Nanobody changes at the surface of ribosomal protein uS8

The surface this nanobody covers on bacterial small ribosomal subunit protein uS8 is mostly helical, with nonpolar side chains lying among charged ones. The structures and binding effects described here may be plausible, but all are computed rather than measured.

Target sequence: MTDPIADMLIRIKNAFQARHKTVVIPASKIKLAIVKILKDEGYIEDFIYHDEKPQGKIEIIFKYDEIKRAFFSRS

Starting nanobody: EVQLVESGGGLVQAGGSLRLFCAASGFNIKDDVLAWLRQAPGKRREWVALIDSDLNAIYADSVKDRFTISRDNAKNTVSLQMNSLKPEDTAIYFCARIRGNDPTLWGQGTQVTVSS

Here is the predicted structure of the unmutated complex.
């Protein structure tokens, strides 16, 4: 498990498949950019950046529909 | 005026290569995260590759080892080298500037068509 972006995407996929309302991921610049793309393109409902110590967090908010289900089922 | 303009798209046979270019104007890309996304017919737009200001690059699994994103801050451009192209890569390719606190800036897109 040496690819932190793949790890993030797997965690998001797992949370969506488990029908969780949210998932919290450790923040970084590139992770925030990917999450923003996911929101812009309609794969997630929203996200919130929490500026916390010792490390910031990204809270990802899901909305369940057929298109989001198809995206997360592949990969 | 602040904009991104893509170029370099076209028709190519499977197994071939293309290089896309994205020119930024009205702002300096030096500190930005830049990305390539694509939209195939009948599908949602998906991310392809991102590059940050420290030259860290990431790729979607579907294009890993085939595509390379690069930036040239002096020329204010970002590019995408696409090798070993497949018909599944057929899409409109968009360049984007991603800032957490600002709306994402999109180019108009360039068509890439990969024939079998």
């Amino acid at each position: 498990m040496t690819d932190p972006i793949a790890d993030m995407l797997i965690r998001i996929k797992n949370a969506f498949q488990a029908r969780h309302k949210t998932v919290v991921i450790p923040a970084s610049k590139i992770k925030l950019a990917i999450v923003k793309i996911l929101k812009d393109e309609g794969y997630i409902e929203d996200f919130i950046y929490h500026d916390e110590k010792p490390q910031g967090k990204i809270e990802i908010i899901f909305k369940y529909d057929e298109i989001k289900r198809a995206f997360f089922s592949r990969s | 005026e602040v904009q991104l303009v893509e170029s370099g798209g076209g028709l190519v046979q499977a197994g071939g290569s293309l290089r896309l270019f994205c020119a930024a104007s009205g702002f300096n890309i030096k500190d930005d995260v830049l990305a390539w996304l694509r939209q195939a017919p009948g599908k949602r737009r998906e991310w392809v590759a991102l590059i940050d200001s420290d030259l860290n690059a990431i790729y979607a699994d579907s294009v890993k080892d085939r595509f390379t994103i690069s930036r040239d801050n002096a020329k204010n451009t970002v590019s995408l080298q696409m090798n070993s192209l497949k018909p599944e890569d057929t899409a409109i390719y968009f360049c984007a500037r991603i800032r957490g606190n600002d709306p994402t800036l999109w180019g108009q897109g360039t068509q890439v068509t990969v024939s079998s």

One target helix presents Ile30, Ala33, Ile34 and Ile37, along with Lys29, Lys36, Asp40 and Glu41. Numbering runs sequentially along each chain and follows no antibody scheme. Every changed residue belongs to the nanobody, and the residues it touches belong to the target. Each candidate is built on the incumbent, the best design so far, and compared with it.

The first candidate is L50M/D54L/I58S/T104A. In CDR2, Leu50 rests on target Ala33, Ile34 and Ile37, Asp54 grazes Lys29, and Ile58 covers Ile5, Ile30 and Ile34. In CDR3, Thr104 hydrogen-bonds to Asp40. Do the changes compromise predicted binding? Yes, severely. No reliable binding pose emerges, so new contacts are unknown, though alanine cannot supply threonine's hydrogen-bonding hydroxyl.

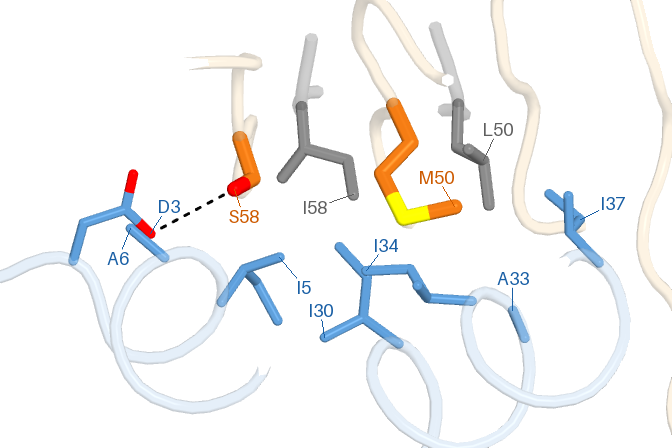
L50M and I58S, with old side chains gray, new ones orange, and target residues including Ile5, Ile30 and Ile34 blue. Dashes in these pictures mark polar contacts in a single prediction; the text follows the consensus of the predictions, so the two can differ.

In V33M/D52V/I58M, CDR1's Val33 starts against target Ala33, Asp52 against Ile30, and Ile58 against Ile5, Ile30 and Ile34. Is this candidate predicted to be affinity-enhancing, affinity-reducing or neutral? Affinity-reducing. Its placement is uncertain, but nonpolar side chains alone seem insufficient for this nonpolar patch.

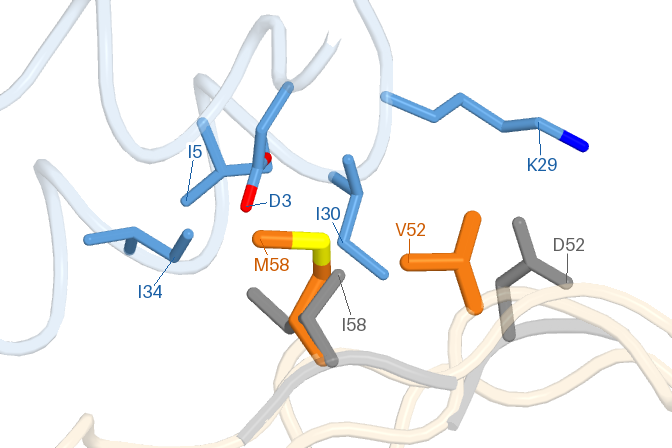
I58M and D52V, overlaid on the incumbent's pose, near target Ile5, Ile30 and Ile34.

V33Y/A35T/L50I/G100E replaces Val33 and Leu50, which share target Ala33, plus Ala35 and Gly100, which brush Ile37 and Lys36 respectively. Is it neutral for modelled binding? No, it is detrimental. The pose is unresolved, and one possibility is that tyrosine crowds the helix where valine fitted.

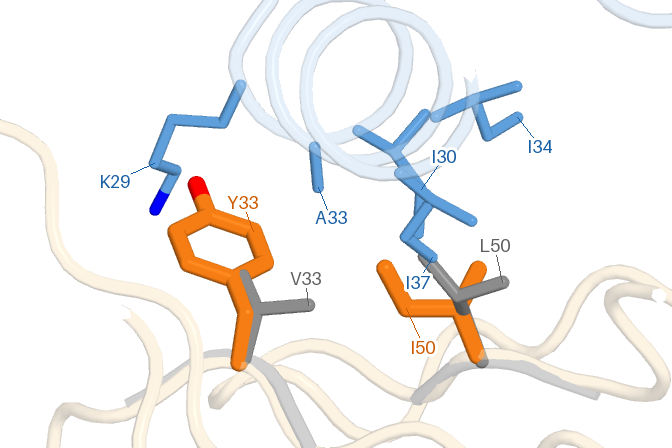
L50I and V33Y, overlaid on the incumbent's pose, near target Ala33, Ile34 and Ile37.

L50D/D52E/N56G/R99F alters Leu50 and Asp52, both on the target helix, and Asn56 and Arg99, which skim Ile30 and Lys36 respectively. Does it outperform the incumbent in predicted binding? No, it underperforms badly. There is no dependable structure, but burying aspartate among leucine's nonpolar partners would probably be costly.

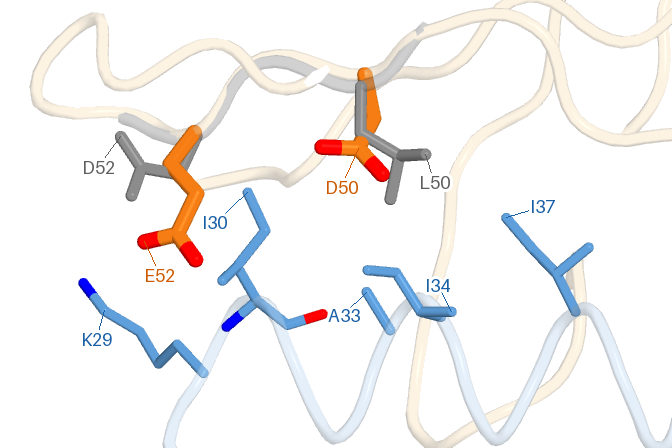
L50D and D52E, overlaid on the incumbent's pose, near target Ile30, Ala33 and Ile34.

Before S53Y/I58Y/R99Y, Ser53 just reaches target Lys29, Ile58 lies on Ile5, Ile30 and Ile34, and Arg99 grazes Lys36. Does computed binding rise? No, it falls sharply. The added rings may be too bulky together, though without a settled pose none can be singled out.

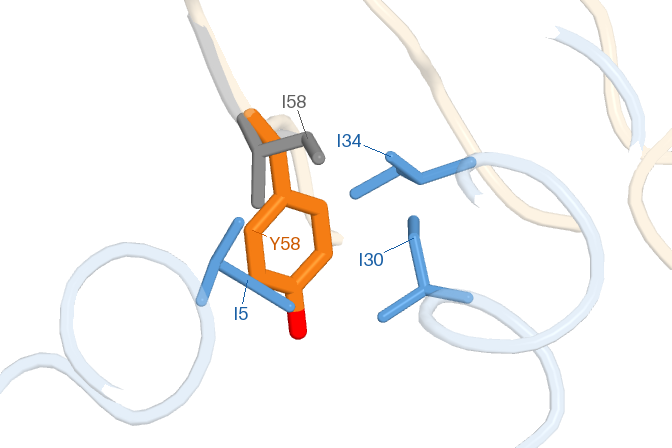
I58Y, overlaid on the incumbent's pose, near target Ile5, Ile30 and Ile34.

L50V/I98D/G100Q changes Leu50 and CDR3's Ile98, which both press on target Ala33 and Ile37, and Gly100 beside Lys36. Would it be expected to mature affinity? No, it greatly erodes predicted affinity. The new contacts are uncertain, but shortening one side chain and charging the other plausibly strips the helix of its nonpolar cover.

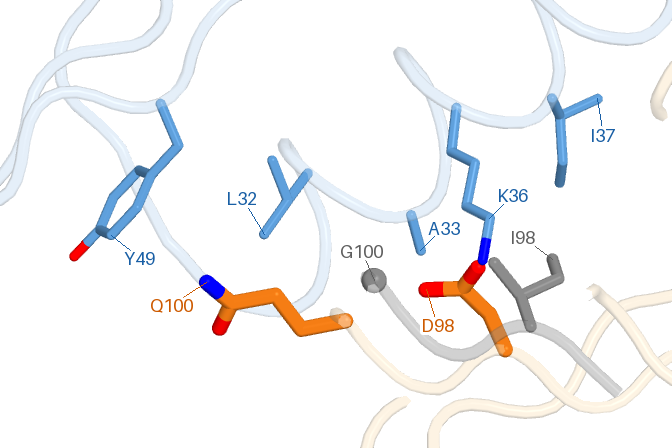
I98D and G100Q near target Ala33, Lys36 and Ile37.

L50Y/N56D/D102N involves Leu50 on the target helix, Asn56 at the edge of Ile30, and Asp102, which makes a backbone hydrogen bond with Lys36. Does it compromise predicted binding? Yes, heavily. No convincing complex forms, perhaps because tyrosine overfills leucine's space.

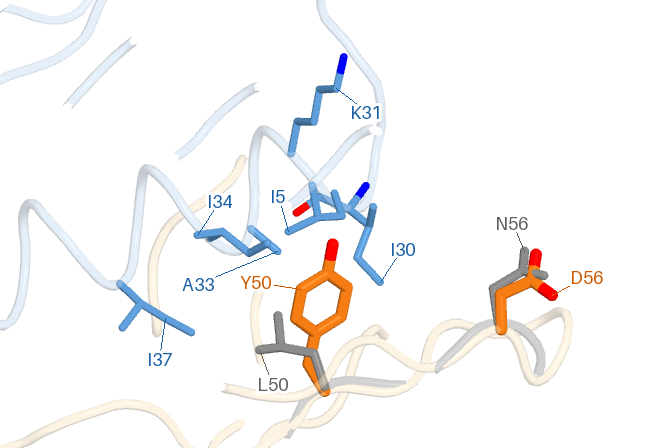
L50Y and N56D, overlaid on the incumbent's pose, near target Ile30, Ala33 and Ile34.

L50M/I98W/D102Q replaces Leu50 and Ile98 over target Ala33 and Ile37, and Asp102 at Lys36. Does it enhance, reduce or preserve modelled affinity? It reduces it greatly. The binding geometry is unclear, but tryptophan may be too large to sit where isoleucine meets the helix.

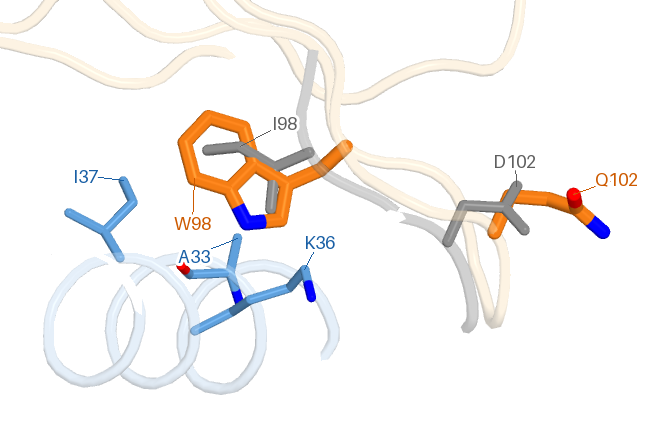
I98W and D102Q, overlaid on the incumbent's pose, near target Ala33, Lys36 and Ile37.

In S53D/T104I, the outgoing Ser53 lightly touches target Lys29, and Thr104 hydrogen-bonds to Asp40. Is the pair neutral as far as predicted binding goes? No, it is beneficial, and this candidate becomes the incumbent. Asp53 forms a salt bridge with Lys29, while Ile104 lies against Lys36, Ile37 and Asp40.

Elsewhere, nanobody Asp31 and Gly100 gain backbone hydrogen bonds to target Lys29 and Lys36 respectively. Nanobody Arg44 moves its hydrogen bond from the backbone of Glu41 to that of Gly42, and Leu50 loses contact with Ile37. Charge pairing and broader packing probably outweigh the lost hydroxyl, since even charged residues offer carbon stems for isoleucine to lean on. Neither change is tested alone.

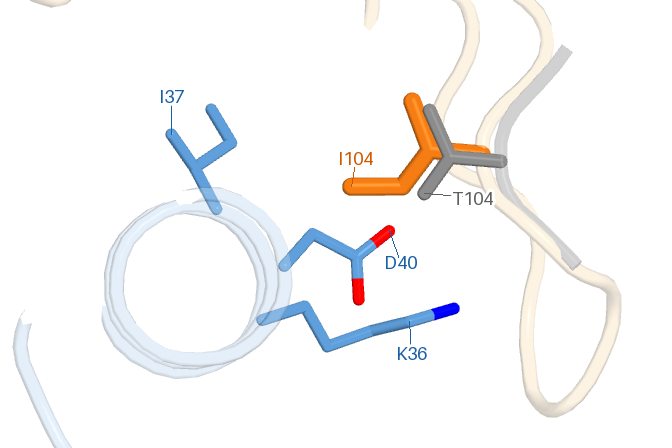
T104I near target Lys36, Ile37 and Asp40.

V33Y/N101D/D102Y/I104R changes Val33, now against target Lys29 and Ala33, and the CDR3 residues Asn101, Asp102 and Ile104, which respectively graze, hydrogen-bond to and lean on Lys36. Is it predicted to outperform the incumbent? No, it falls far short. Its pose is unreliable, but arginine would bring positive charge near Lys36 and could disrupt the packing at Ile37.

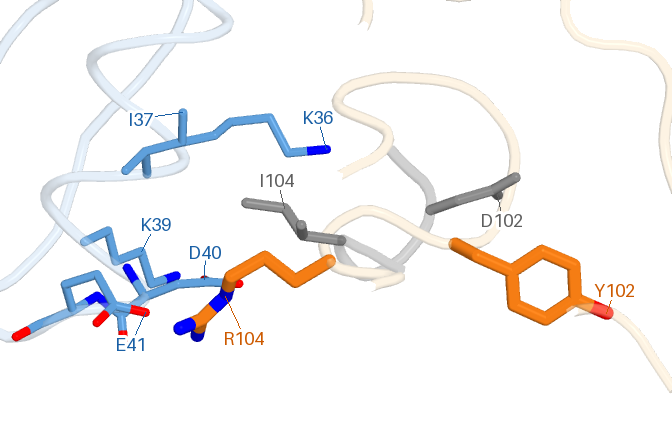
I104R and D102Y, overlaid on the incumbent's pose, near target Lys36, Ile37 and Asp40.

I98R/G100S replaces Ile98, resting on target Ala33 and Ile37, and Gly100, whose backbone bonds to Lys36. Does modelled binding rise? No, it drops steeply. Contacts cannot be assigned, but arginine's charge seems poorly suited to that nonpolar spot.

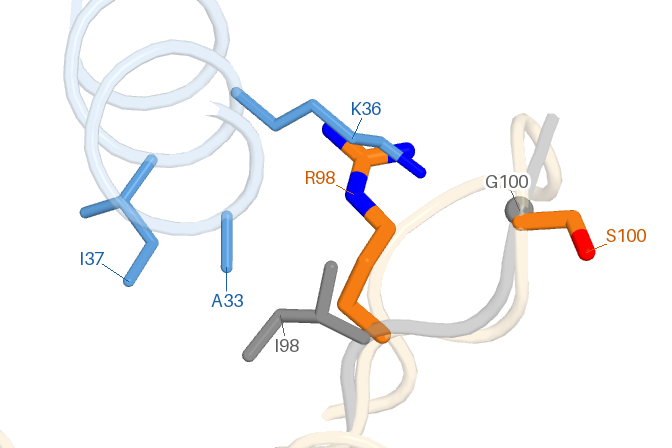
I98R and G100S, overlaid on the incumbent's pose, near target Ala33, Lys36 and Ile37.

D31S/I98R pairs the same Ile98 change with one at Asp31, whose backbone bonds to target Lys29. Would this count as affinity-maturing? No, predicted affinity erodes severely, again without a trustworthy pose. The shared arginine is the likeliest cause, although it never appears alone.

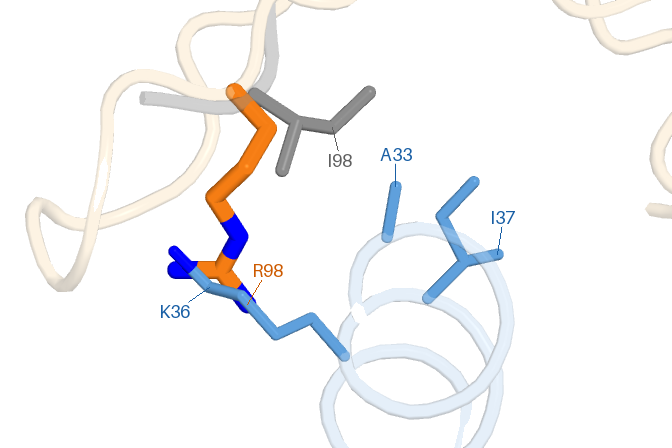
I98R, overlaid on the incumbent's pose, near target Ala33, Lys36 and Ile37.

Before D31Y/D52S/N56R/D102E, Asp31 and Asp102 make backbone hydrogen bonds to target Lys29 and Lys36, while Asp52 and Asn56 skim Ile30. Do the changes compromise computed binding? Yes, they do. Yet both backbone bonds survive, Ser52 settles against Ile30, and Arg56 brushes Pro4, Ile5 and Ile30. These contacts do not explain the loss, though reduced negative charge near the target's lysines might contribute.

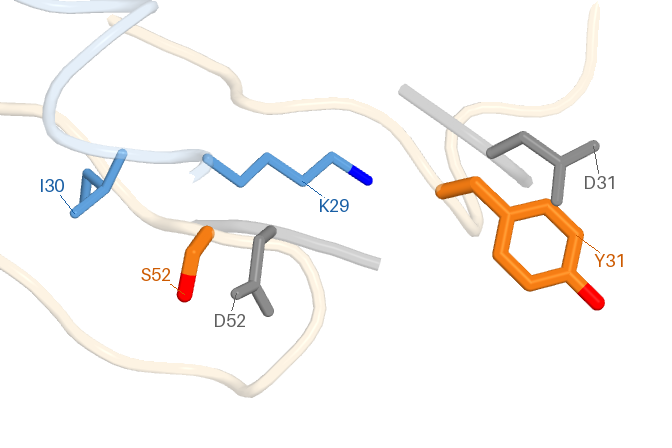
D31Y and D52S near target Lys29 and Ile30.

I58Y/G100W/N101Y changes Ile58, on target Ile5, Ile30 and Ile34, together with Gly100 and Asn101, which respectively bond to and graze Lys36. Is it expected to enhance, reduce or preserve affinity? The prediction is enhancement, and all three changes carry forward. Trp100 gives up the backbone bond but reaches target Leu32 and the strand residues Phe47 and Tyr49. Tyr58 keeps Ile5 and Ile30, Tyr101 makes no lasting contact, and nanobody Val33 picks up Ile30. Tryptophan's broad ring on an additional nonpolar patch is an attractive explanation, but its contribution is not isolated.

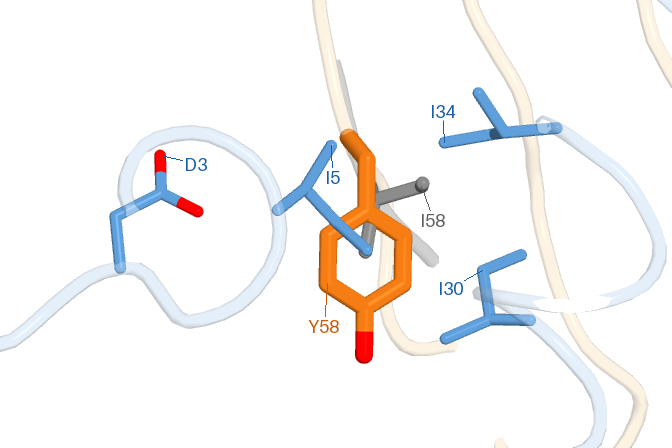
I58Y near target Asp3, Ile5, Ile30 and Ile34.

D52R/Y58H/I104V alters Asp52 at the fringe of target Ile30, Tyr58 on Ile5 and Ile30, and Ile104 on Lys36, Ile37 and Asp40. Is it neutral for predicted binding? No, it is strongly detrimental. With the pose in doubt, repulsion between arginine and Lys29 and thinner packing by valine remain only possibilities.

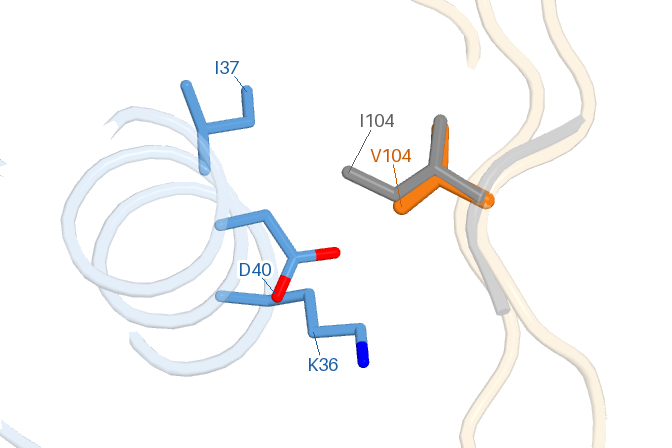
I104V, overlaid on the incumbent's pose, near target Lys36, Ile37 and Asp40.

D102I/I104T replaces Asp102, backbone-bonded to target Lys36, and Ile104, which spans Lys36, Ile37 and Asp40. Does it beat the incumbent in modelled binding? No, it trails far behind and cannot be placed reliably. Restoring threonine may sacrifice packing, while losing aspartate removes a negative charge near Lys36.

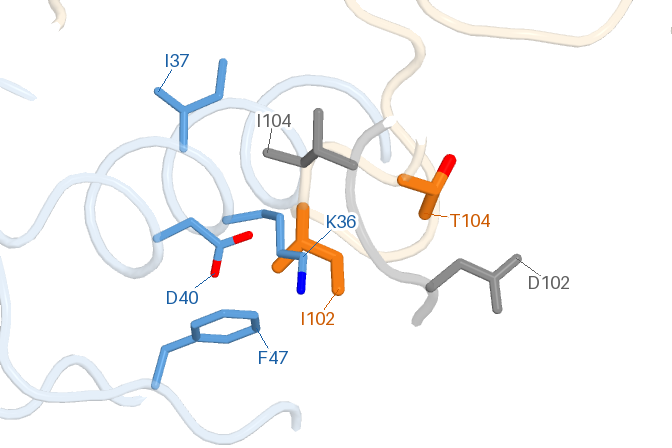
D102I and I104T, overlaid on the incumbent's pose, near target Lys36, Ile37 and Asp40.

L50Y/Y58K changes Leu50, now on target Ile30 and Ile34, and Tyr58, on Ile5 and Ile30. Does predicted binding rise? No, it falls a long way. The resulting arrangement is uncertain, but extra bulk at position 50 and charge at 58 could each disturb this isoleucine cluster.

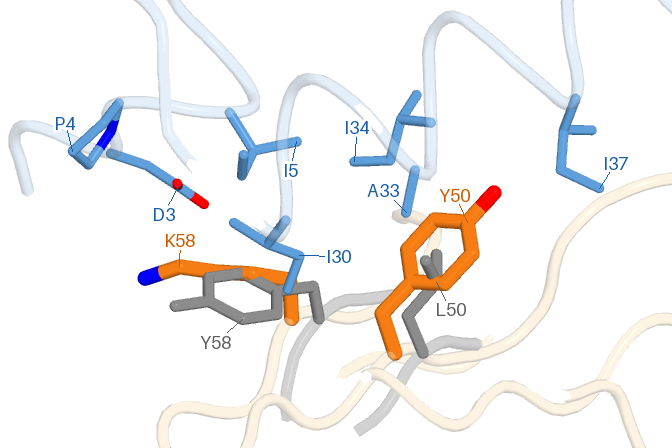
L50Y and Y58K near target Ile5, Ile30 and Ile34.

Before A57T/Y58A/Y101N/P103N, Ala57 and Tyr101 have no steady partners, Tyr58 covers target Ile5 and Ile30, and Pro103 grazes Lys36. Would these changes be expected to mature affinity? Yes, predicted affinity improves, and the candidate becomes the incumbent. Ala58 still meets Ile5, Thr57 brushes Ile30, and Asn101 and Asn103 make no persistent contact.

Nanobody Leu50 and Asp52 regain packing against target Ala33 and Ile30 respectively. Meanwhile, nanobody Asp31 loses its bond to Lys29, Val33 leaves Ile30, and Trp47 leaves Ile5. The loops may settle more comfortably, but the contacts offer no clear explanation.

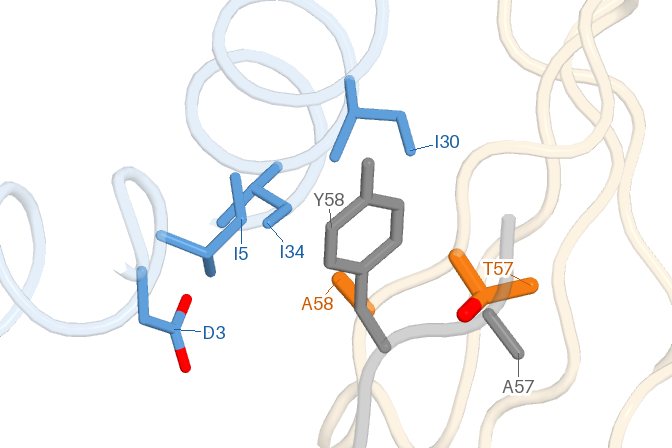
Y58A and A57T near target Ile5, Ile30 and Ile34.

This last candidate is the best overall, with far better predicted binding than the start, from which it differs by S53D/A57T/I58A/G100W/P103N/T104I.

Final nanobody: EVQLVESGGGLVQAGGSLRLFCAASGFNIKDDVLAWLRQAPGKRREWVALIDDDLNTAYADSVKDRFTISRDNAKNTVSLQMNSLKPEDTAIYFCARIRWNDNILWGQGTQVTVSS

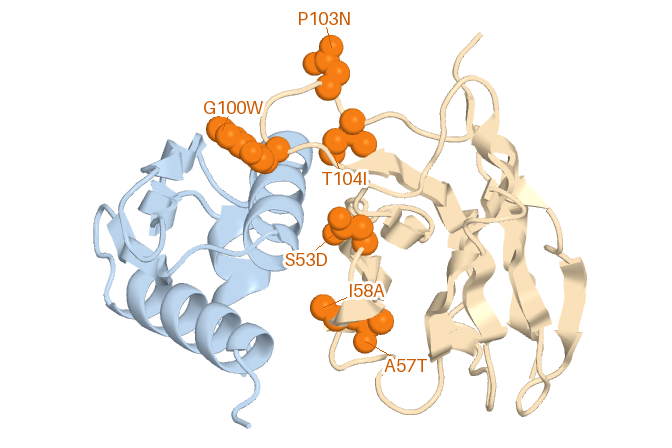
The final complex, with the target pale blue, the nanobody pale orange, and side chains that differ from the start as orange spheres.

The predictions favor a binder that covers the target helix around Ala33, Ile34 and Ile37 with medium-sized aliphatic side chains: Val33, Leu50, Ile98 and Ile104. Around that core, they favor Trp100 on target Leu32, Phe47 and Tyr49, Asp53 paired with Lys29, Asp52 against Ile30, and Asp102 bonded through its backbone to Lys36.

The unchanged framework carries part of the interface too. Its Leu37 and Trp47 meet target Ile37, Arg44 bonds to the backbone of Glu41 and Gly42, and Arg45 and Lys64 form salt bridges with Glu41 and Asp3. Nanobody position 58 shows no simple size rule, since both tyrosine and alanine appear in improved candidates.

The predictions disfavor charge or aromatic bulk in the aliphatic core, and every candidate replacing Val33, Leu50, Asp52, Ile98 or Asp102 fares worse, even when the replacement is conservative. Because the changes always come in groups, each single-position preference remains an inference.